Client: I have a nanobody designed against a bacterial DUF3795 domain-containing protein. How does it sit?

Target: MEEKITLCGDNCLVCPRYNAKSDEELKKVAELWYRVGWRNTVVSNVEISCLGCSSHKQCTYRLVECIQEHNVNKCNQCRKYPCEKINHMLIRSEEYKRNCKIKCSHEEYSILEKAFFEKEINLAK

Starting nanobody: QVQLVESGGGLVQAEGSLRLSCLVSGDFSNILSLGWYRQAPGKQREFVARIYDDGDTAYADSVRGRFTISKDNSKKTLYLQMGSLQPEDTAVYYCRLIDRKIYWGQGTQVTVSS

Predicted structure:
Amino acid sequence: MEEKITLCGDNCLVCPRYNAKSDEELKKVAELWYRVGWRNTVVSNVEISCLGCSSHKQCTYRLVECIQEHNVNKCNQCRKYPCEKINHMLIRSEEYKRNCKIKCSHEEYSILEKAFFEKEINLAK
Amino acid sequence: QVQLVESGGGLVQAEGSLRLSCLVSGDFSNILSLGWYRQAPGKQREFVARIYDDGDTAYADSVRGRFTISKDNSKKTLYLQMGSLQPEDTAVYYCRLIDRKIYWGQGTQVTVSS
């Protein structure tokens, strides 16, 4: 199975949102996203569904445009790496990691850690 | 407000060892993680290792098993123990701290000769 590492260093292969298929699974993801503060409410199954981060055009940090402008395939190939966009992303990621450790069970946190909190390792590949 | 000062770099023969230190001074109240990056001549700065406030560590694949990151909170010091050094480890090594901002040290040169 191919690894699904996004430009921002997230891992879709293990992401509970990307892998949720049933209505029950989607509801659990929506409840988790609400509990950890990534949403202000428990959103609908349609709104929480995810087609993967391979759609680079939806990235909050606009990394798709950035790699095209700098003529690179990954951020770690850029002469400015780690740049201000990456720095800001890592700061936010570290804040989210701390909050998730507080609000998640050990099992929930283990999954989120692999999915979202290994950005520096994944970006280095 | 936060300052990072690396030390411990130098010239070492291949297969040798070095220990880098990074002294953290200033406002220290909300550190999320500490880490090491390195930059070889003509290359981008690259991740080496990091340690979170809870002690979780991670390493770049190129250094896993040879380098060990650690910290001493009472001395406000971050360490990088480097073993089995190779010429490709030659670089300026930078200490990095994340709290509400990212802080970098000035760097310390490590040179590994054959």

Consultant: Every structure and binding outcome here is a computer prediction, not a measurement. Numbering runs sequentially along each chain, with no antibody scheme.

The binder's CDR loops meet a helical stretch of the target. Leu32, Ile98 and Ile102 cover target residues from Asn87 to Arg98, while Ser33 hydrogen-bonds to target Glu94. Binder Asp54 and Asp56 pair with target lysines, and binder Tyr37 and Arg96 hold target Glu120. The framework also rests against the loop around target Pro82.

Client: Binder Ile31, in CDR1, has no consistent target contact. Is I31V likely to hurt the interaction?

Consultant: No, the predicted interaction stays about the same. Valine only grazes target Arg98, so the missing methyl group probably matters little. The starting sequence remains the working design.

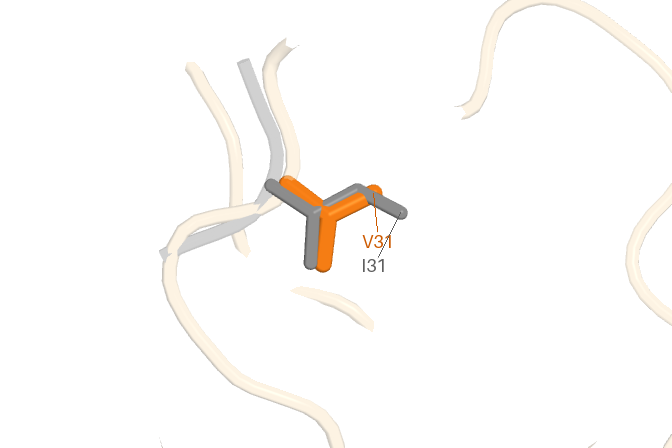
I31V, with no target residue near enough to draw; close-ups show the old side chain in gray, the new in orange and target residues in blue. The close-ups each come from a single predicted structure, whose polar contacts are dashed; some don't hold up in repeat predictions, and the text doesn't count them.

Client: Binder Arg100, in CDR3, just brushes target Ile91. Does R100K compromise recognition?

Consultant: No, predicted recognition is essentially unaffected. Lysine brushes Ile91 too, and one long, positive side chain seems to serve as well as another. Arg100 stays.

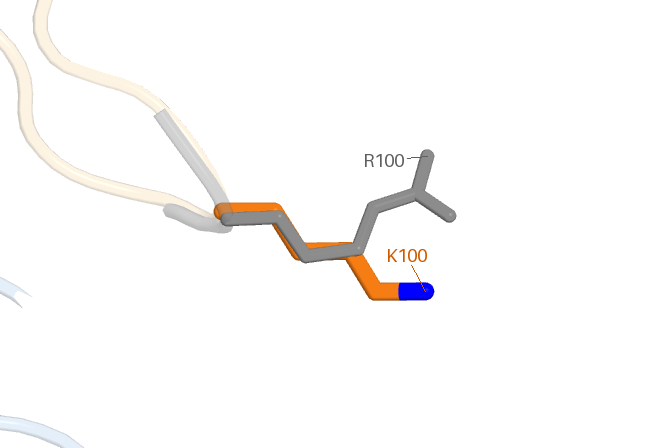
The R100K site, with no target residue close enough to show.

Client: At that same lightly touching position, does R100F make a worse binder than the working design?

Consultant: Yes, it is predicted to bind far worse, and the mutant has no reliable placement on the target. The loop may need a flexible, polar residue here, though the slight contact doesn't explain so large a loss.

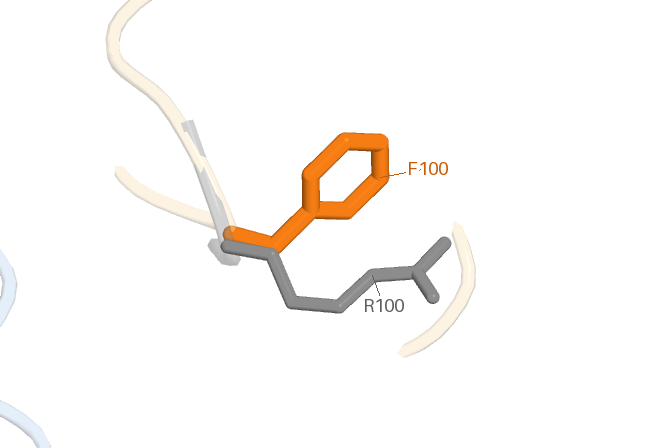
R100F in close-up, without any target residue in drawing range.

Client: Assume D99P is introduced, where binder Asp99 in CDR3 grazes target Ile91. Is binding predicted to drop?

Consultant: Yes, steeply, and no dependable pose emerges. Proline restricts the backbone and removes an amide hydrogen, so it may distort the loop carrying the binder's Ile98 and Ile102.

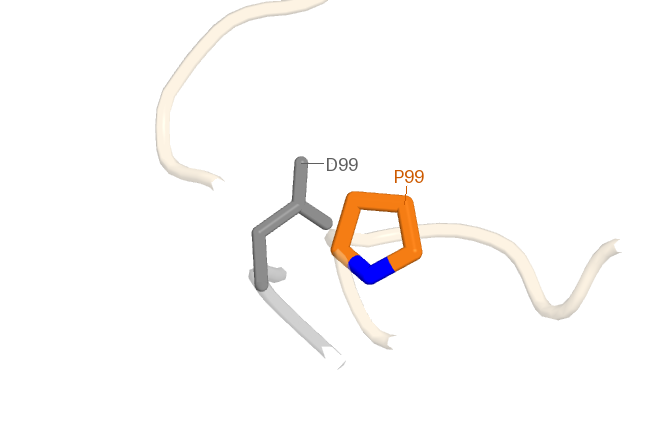
The D99P site, with no target residue near enough to appear.

Client: Binder Asn30, in CDR1, lightly touches target Arg98. Is N30D likely to hurt?

Consultant: No, it is expected to help, and N30D enters the working design. Asp30 forms a salt bridge with Arg98, plausibly because it adds negative charge within the same short reach. Elsewhere, binder Arg50 gains a hydrogen bond to the backbone of target Phe117, while binder Gln44 loses one to that of target Gln77.

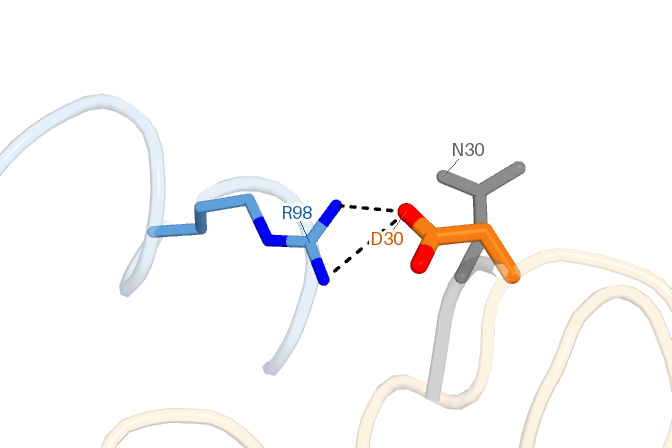
N30D beside target Arg98.

Client: With binder Asp30 now bridging to target Arg98, does D30E compromise recognition?

Consultant: Yes, predicted recognition is weaker, so Asp30 stays. Glutamate keeps the bridge and lies against Arg98, but despite gains elsewhere, three hydrogen bonds go: binder Ile31's backbone to target Arg98, Ser33 to target Glu94, and Arg50 to target Phe117. The extra length may shift CDR1.

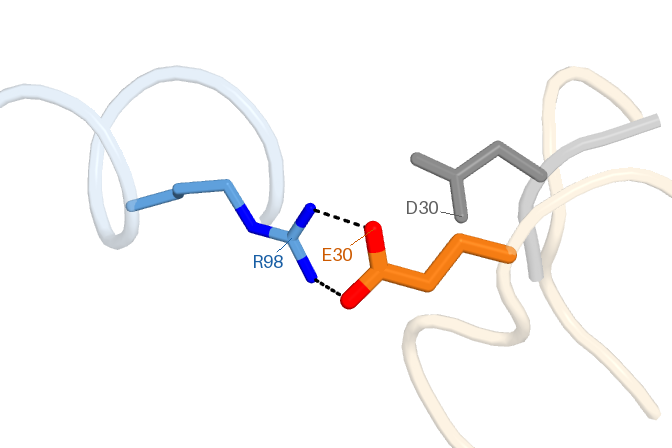
D30E shown with target Arg98.

Client: Binder Leu32, in CDR1, rests against target Glu94 and Arg98. Is the L32D mutant a worse binder?

Consultant: Yes, far worse in the prediction, with no trustworthy pose. Leucine probably covers the hydrocarbon stems of those charged residues. Aspartate would give up that cover and bring negative charge close to Glu94.

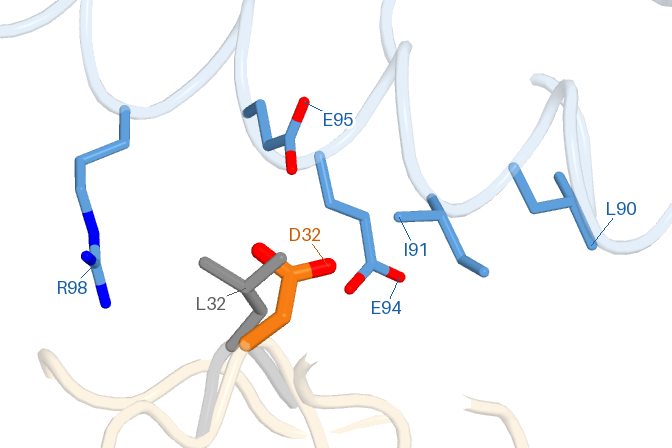
L32D laid onto the earlier design's pose, among target Leu90, Ile91, Glu94, Glu95 and Arg98.

Client: Assume D53Q is introduced in CDR2, where binder Asp53 forms a salt bridge with target Arg98. Does predicted binding drop?

Consultant: No, it stays about level, although glutamine makes no lasting target contact. The bridge seems dispensable, perhaps because binder Asp30 also pairs with Arg98. The working design keeps Asp53.

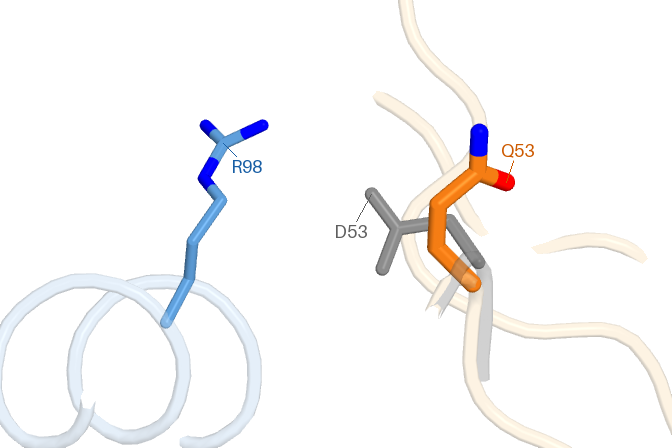
D53Q near target Arg98.

Client: Binder Asp56, in CDR2, bridges to target Lys97 and Lys101 but sits near the like-charged target Glu113. Is D56Y likely to hurt?

Consultant: Yes, it likely hurts a great deal, and the mutant finds no convincing pose. Any relief from repulsion may be outweighed by losing the charge and fitting a large ring among polar residues.

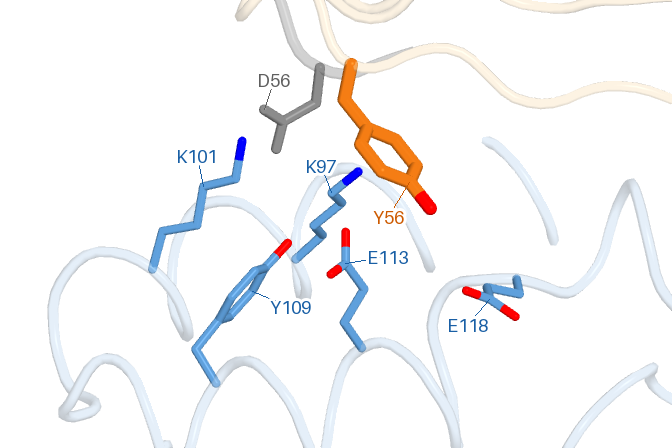
D56Y with target Lys97, Lys101, Tyr109, Glu113 and Glu118.

Client: Binder Ile98, in CDR3, nestles against target Ile91 and Glu94. Does I98R compromise recognition?

Consultant: Yes, predicted recognition suffers severely, with no reliable pose. Although Glu94 offers an opposite charge, this spot probably needs compact hydrophobic packing, which a long, charged arginine supplies poorly.

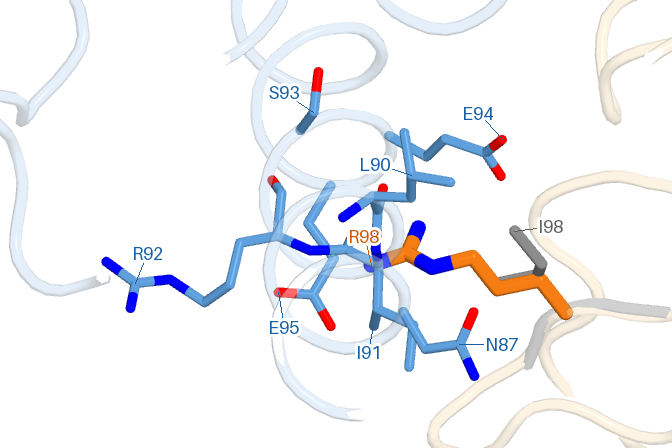
I98R overlaid on the earlier design's pose, with target residues including Leu90, Ile91 and Glu94.

Client: The binder's own Lys101, in CDR3, only skims target Ile91. Does K101D make a worse binder?

Consultant: Yes, it is predicted to bind much worse. Aspartate skims Ile91 just as lightly, so the contacts don't explain it. Reversing the charge might unsettle the loop.

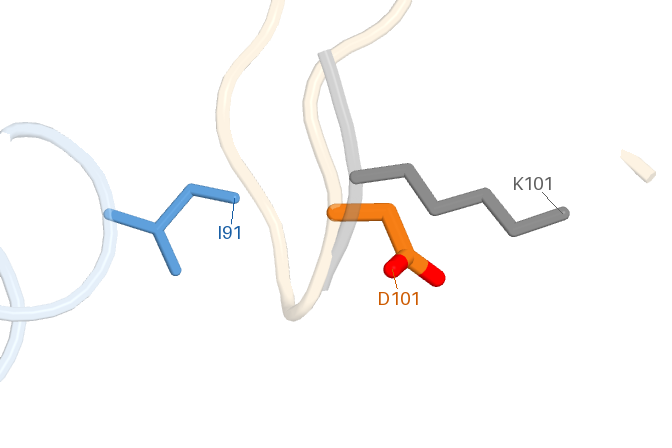
Binder mutation K101D near target Ile91.

Client: Assume Y59L is introduced in CDR2, where binder Tyr59 grazes target Ile121. Is binding predicted to drop?

Consultant: No, it is predicted to rise, and Y59L joins N30D in the working design. Leucine also only grazes Ile121, so the benefit looks indirect. Binder Phe47 gains contact with target Ala124, and binder Gln44 and Tyr52 hydrogen-bond to the target backbone at Gln77 and Phe117, respectively.

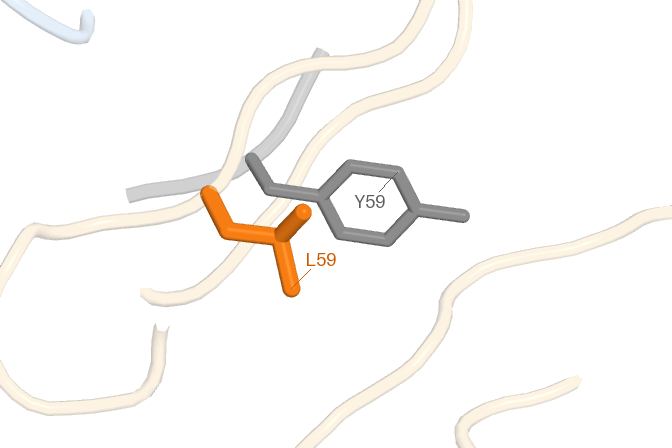
The Y59L site, with no target residue close enough to draw.

Client: Binder Leu32 now lies against target Glu94, Glu95 and Arg98. Is L32Y likely to hurt?

Consultant: Yes, the predicted loss is large. Tyrosine hardly reaches Glu94, and the binder loses Asp30's salt bridge, Ser33's hydrogen bond and Tyr52's packing against Glu94. Together with L32D, this suggests a site suited to a medium-sized aliphatic residue.

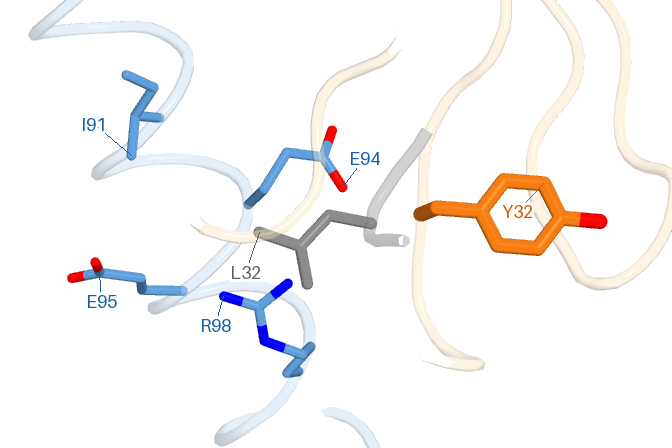
L32Y with target Ile91, Glu94, Glu95 and Arg98.

Client: Binder Asp54, in CDR2, forms salt bridges with target Lys97 and Lys101. Does D54E compromise recognition?

Consultant: Yes, predicted recognition falls sharply. Both bridges survive, but binder Ile31 and Asp53 lose their polar links to target Arg98, and Ser33 loses its bond to target Glu94. Accommodating a longer side chain may push the neighboring contacts out of register.

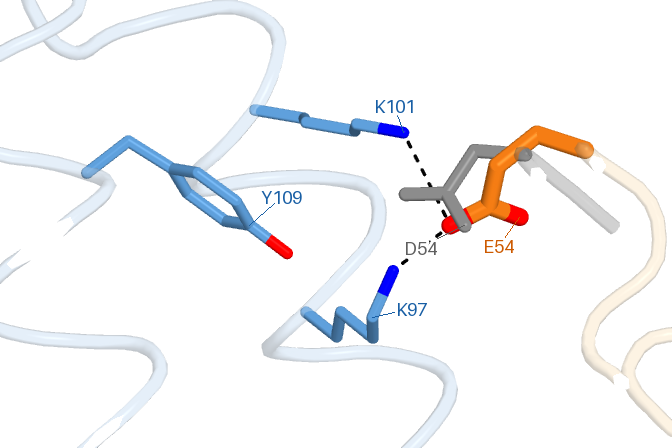
D54E with target Lys97, Lys101 and Tyr109.

Client: Starting again from Asp54 and its two bridges, is the D54W mutant a worse binder?

Consultant: Yes, it is expected to bind worse, though less drastically than D54E. Tryptophan lies across target Lys97, Arg98 and Lys101, which may partly offset the lost charge. The binder also loses Asp30's bridge and the contacts Phe47 and Tyr52 gained with Y59L. Both substitutions suggest a short side chain fits best.

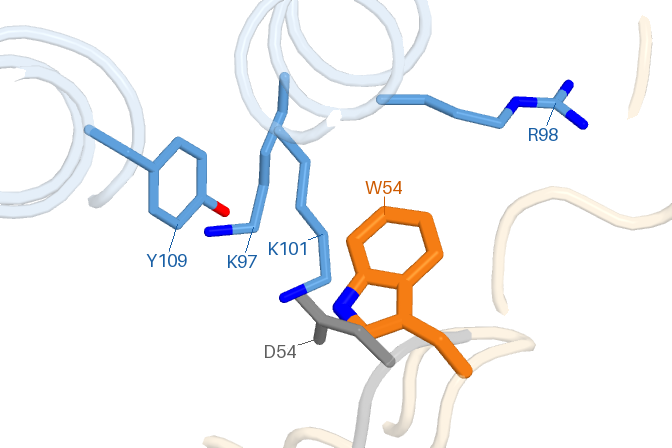
D54W with target Lys97, Arg98, Lys101 and Tyr109.

Client: Assume I98L is introduced, where binder Ile98 contacts target Ile91 and Glu94. Is binding predicted to drop?

Consultant: Yes, by a wide margin. Leucine packs against target Leu90 and Ile91 and leaves Glu94. Binder Tyr52 gains a hydrogen bond to Glu94, but Ile31 and Ser33 lose theirs to the target. Hydrophobicity alone seems insufficient, and isoleucine's branching near the backbone probably matters.

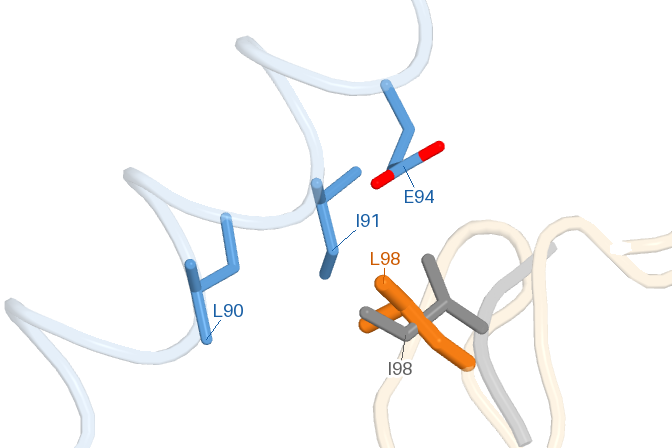
I98L with target Leu90, Ile91 and Glu94.

Client: Binder Ile102, in CDR3, sits against target Asn87 and Ile91. Is I102V likely to hurt?

Consultant: No, it should help according to the prediction, and I102V is carried forward. Valine keeps both contacts, while the bridges from binder Asp30 to target Arg98 and from Asp56 to target Lys97 disappear. The smaller residue may seat more easily, but the contacts don't account for the gain.

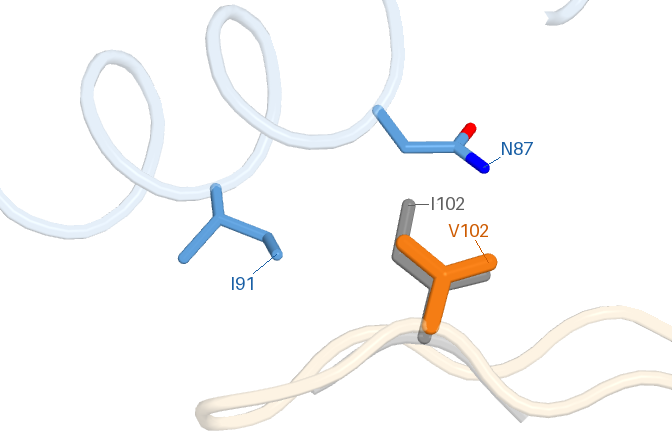
I102V with target Asn87 and Ile91.

Client: Binder Ser33, in CDR1, hydrogen-bonds to target Glu94. Does S33T compromise recognition?

Consultant: Yes, predicted recognition is far poorer. Threonine keeps the bond and adds packing against Glu94, but binder Leu32 comes away from target Glu94 and Arg98. Binder Ile31 trades its backbone bond to Arg98 for packing. The added methyl group probably crowds the loop.

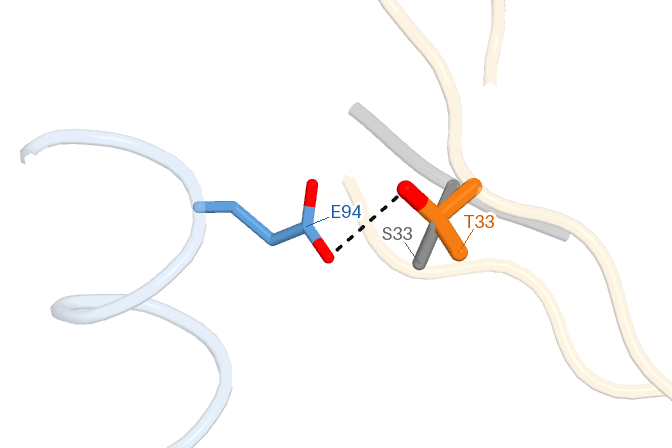
S33T beside target Glu94.

Client: Which design comes out best overall?

Consultant: The one carrying N30D, Y59L and I102V. It is predicted to bind far better than the start, with a confidently modelled interface.

Final nanobody: QVQLVESGGGLVQAEGSLRLSCLVSGDFSDILSLGWYRQAPGKQREFVARIYDDGDTALADSVRGRFTISKDNSKKTLYLQMGSLQPEDTAVYYCRLIDRKVYWGQGTQVTVSS

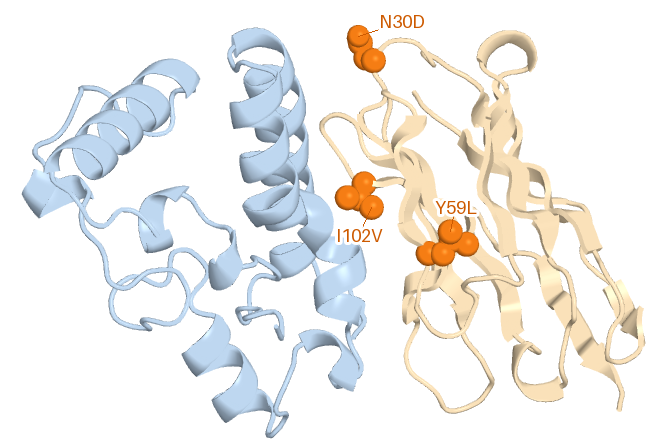
The whole final complex, with the target in pale blue, the binder in pale orange and side chains differing from the start as orange spheres.

Client: So what does this target want from a binder?

Consultant: The predictions favor a close fit over target Ile91, Glu94 and Arg98: leucine at binder position 32, a small serine at 33, isoleucine at 98 and valine at 102. Near the target's basic patch of Lys97, Arg98 and Lys101, they favor short aspartates at binder positions 30, 54 and 56. Of those, only Asp54 keeps its salt bridges in the final model, so ion pairs alone are a poor guide.

Binder Tyr37, Phe47, Arg50 and Arg96 surround target Glu120, Tyr52 lies against target Glu94 and Lys97, and Gln44, Arg45 and Trp104 meet the target's loop region. No mutant tests them, so their importance is inferred from contacts alone. Binder positions 31 and 53 tolerate the changes tried, and leucine is preferred to tyrosine at 59.

The predictions disfavor lengthening those aspartates or replacing them with rings, enlarging Ser33, and changing the shape or charge of Leu32 or Ile98. They also warn against proline at binder position 99, phenylalanine at 100 and aspartate at 101, even though that part of CDR3 scarcely meets the target.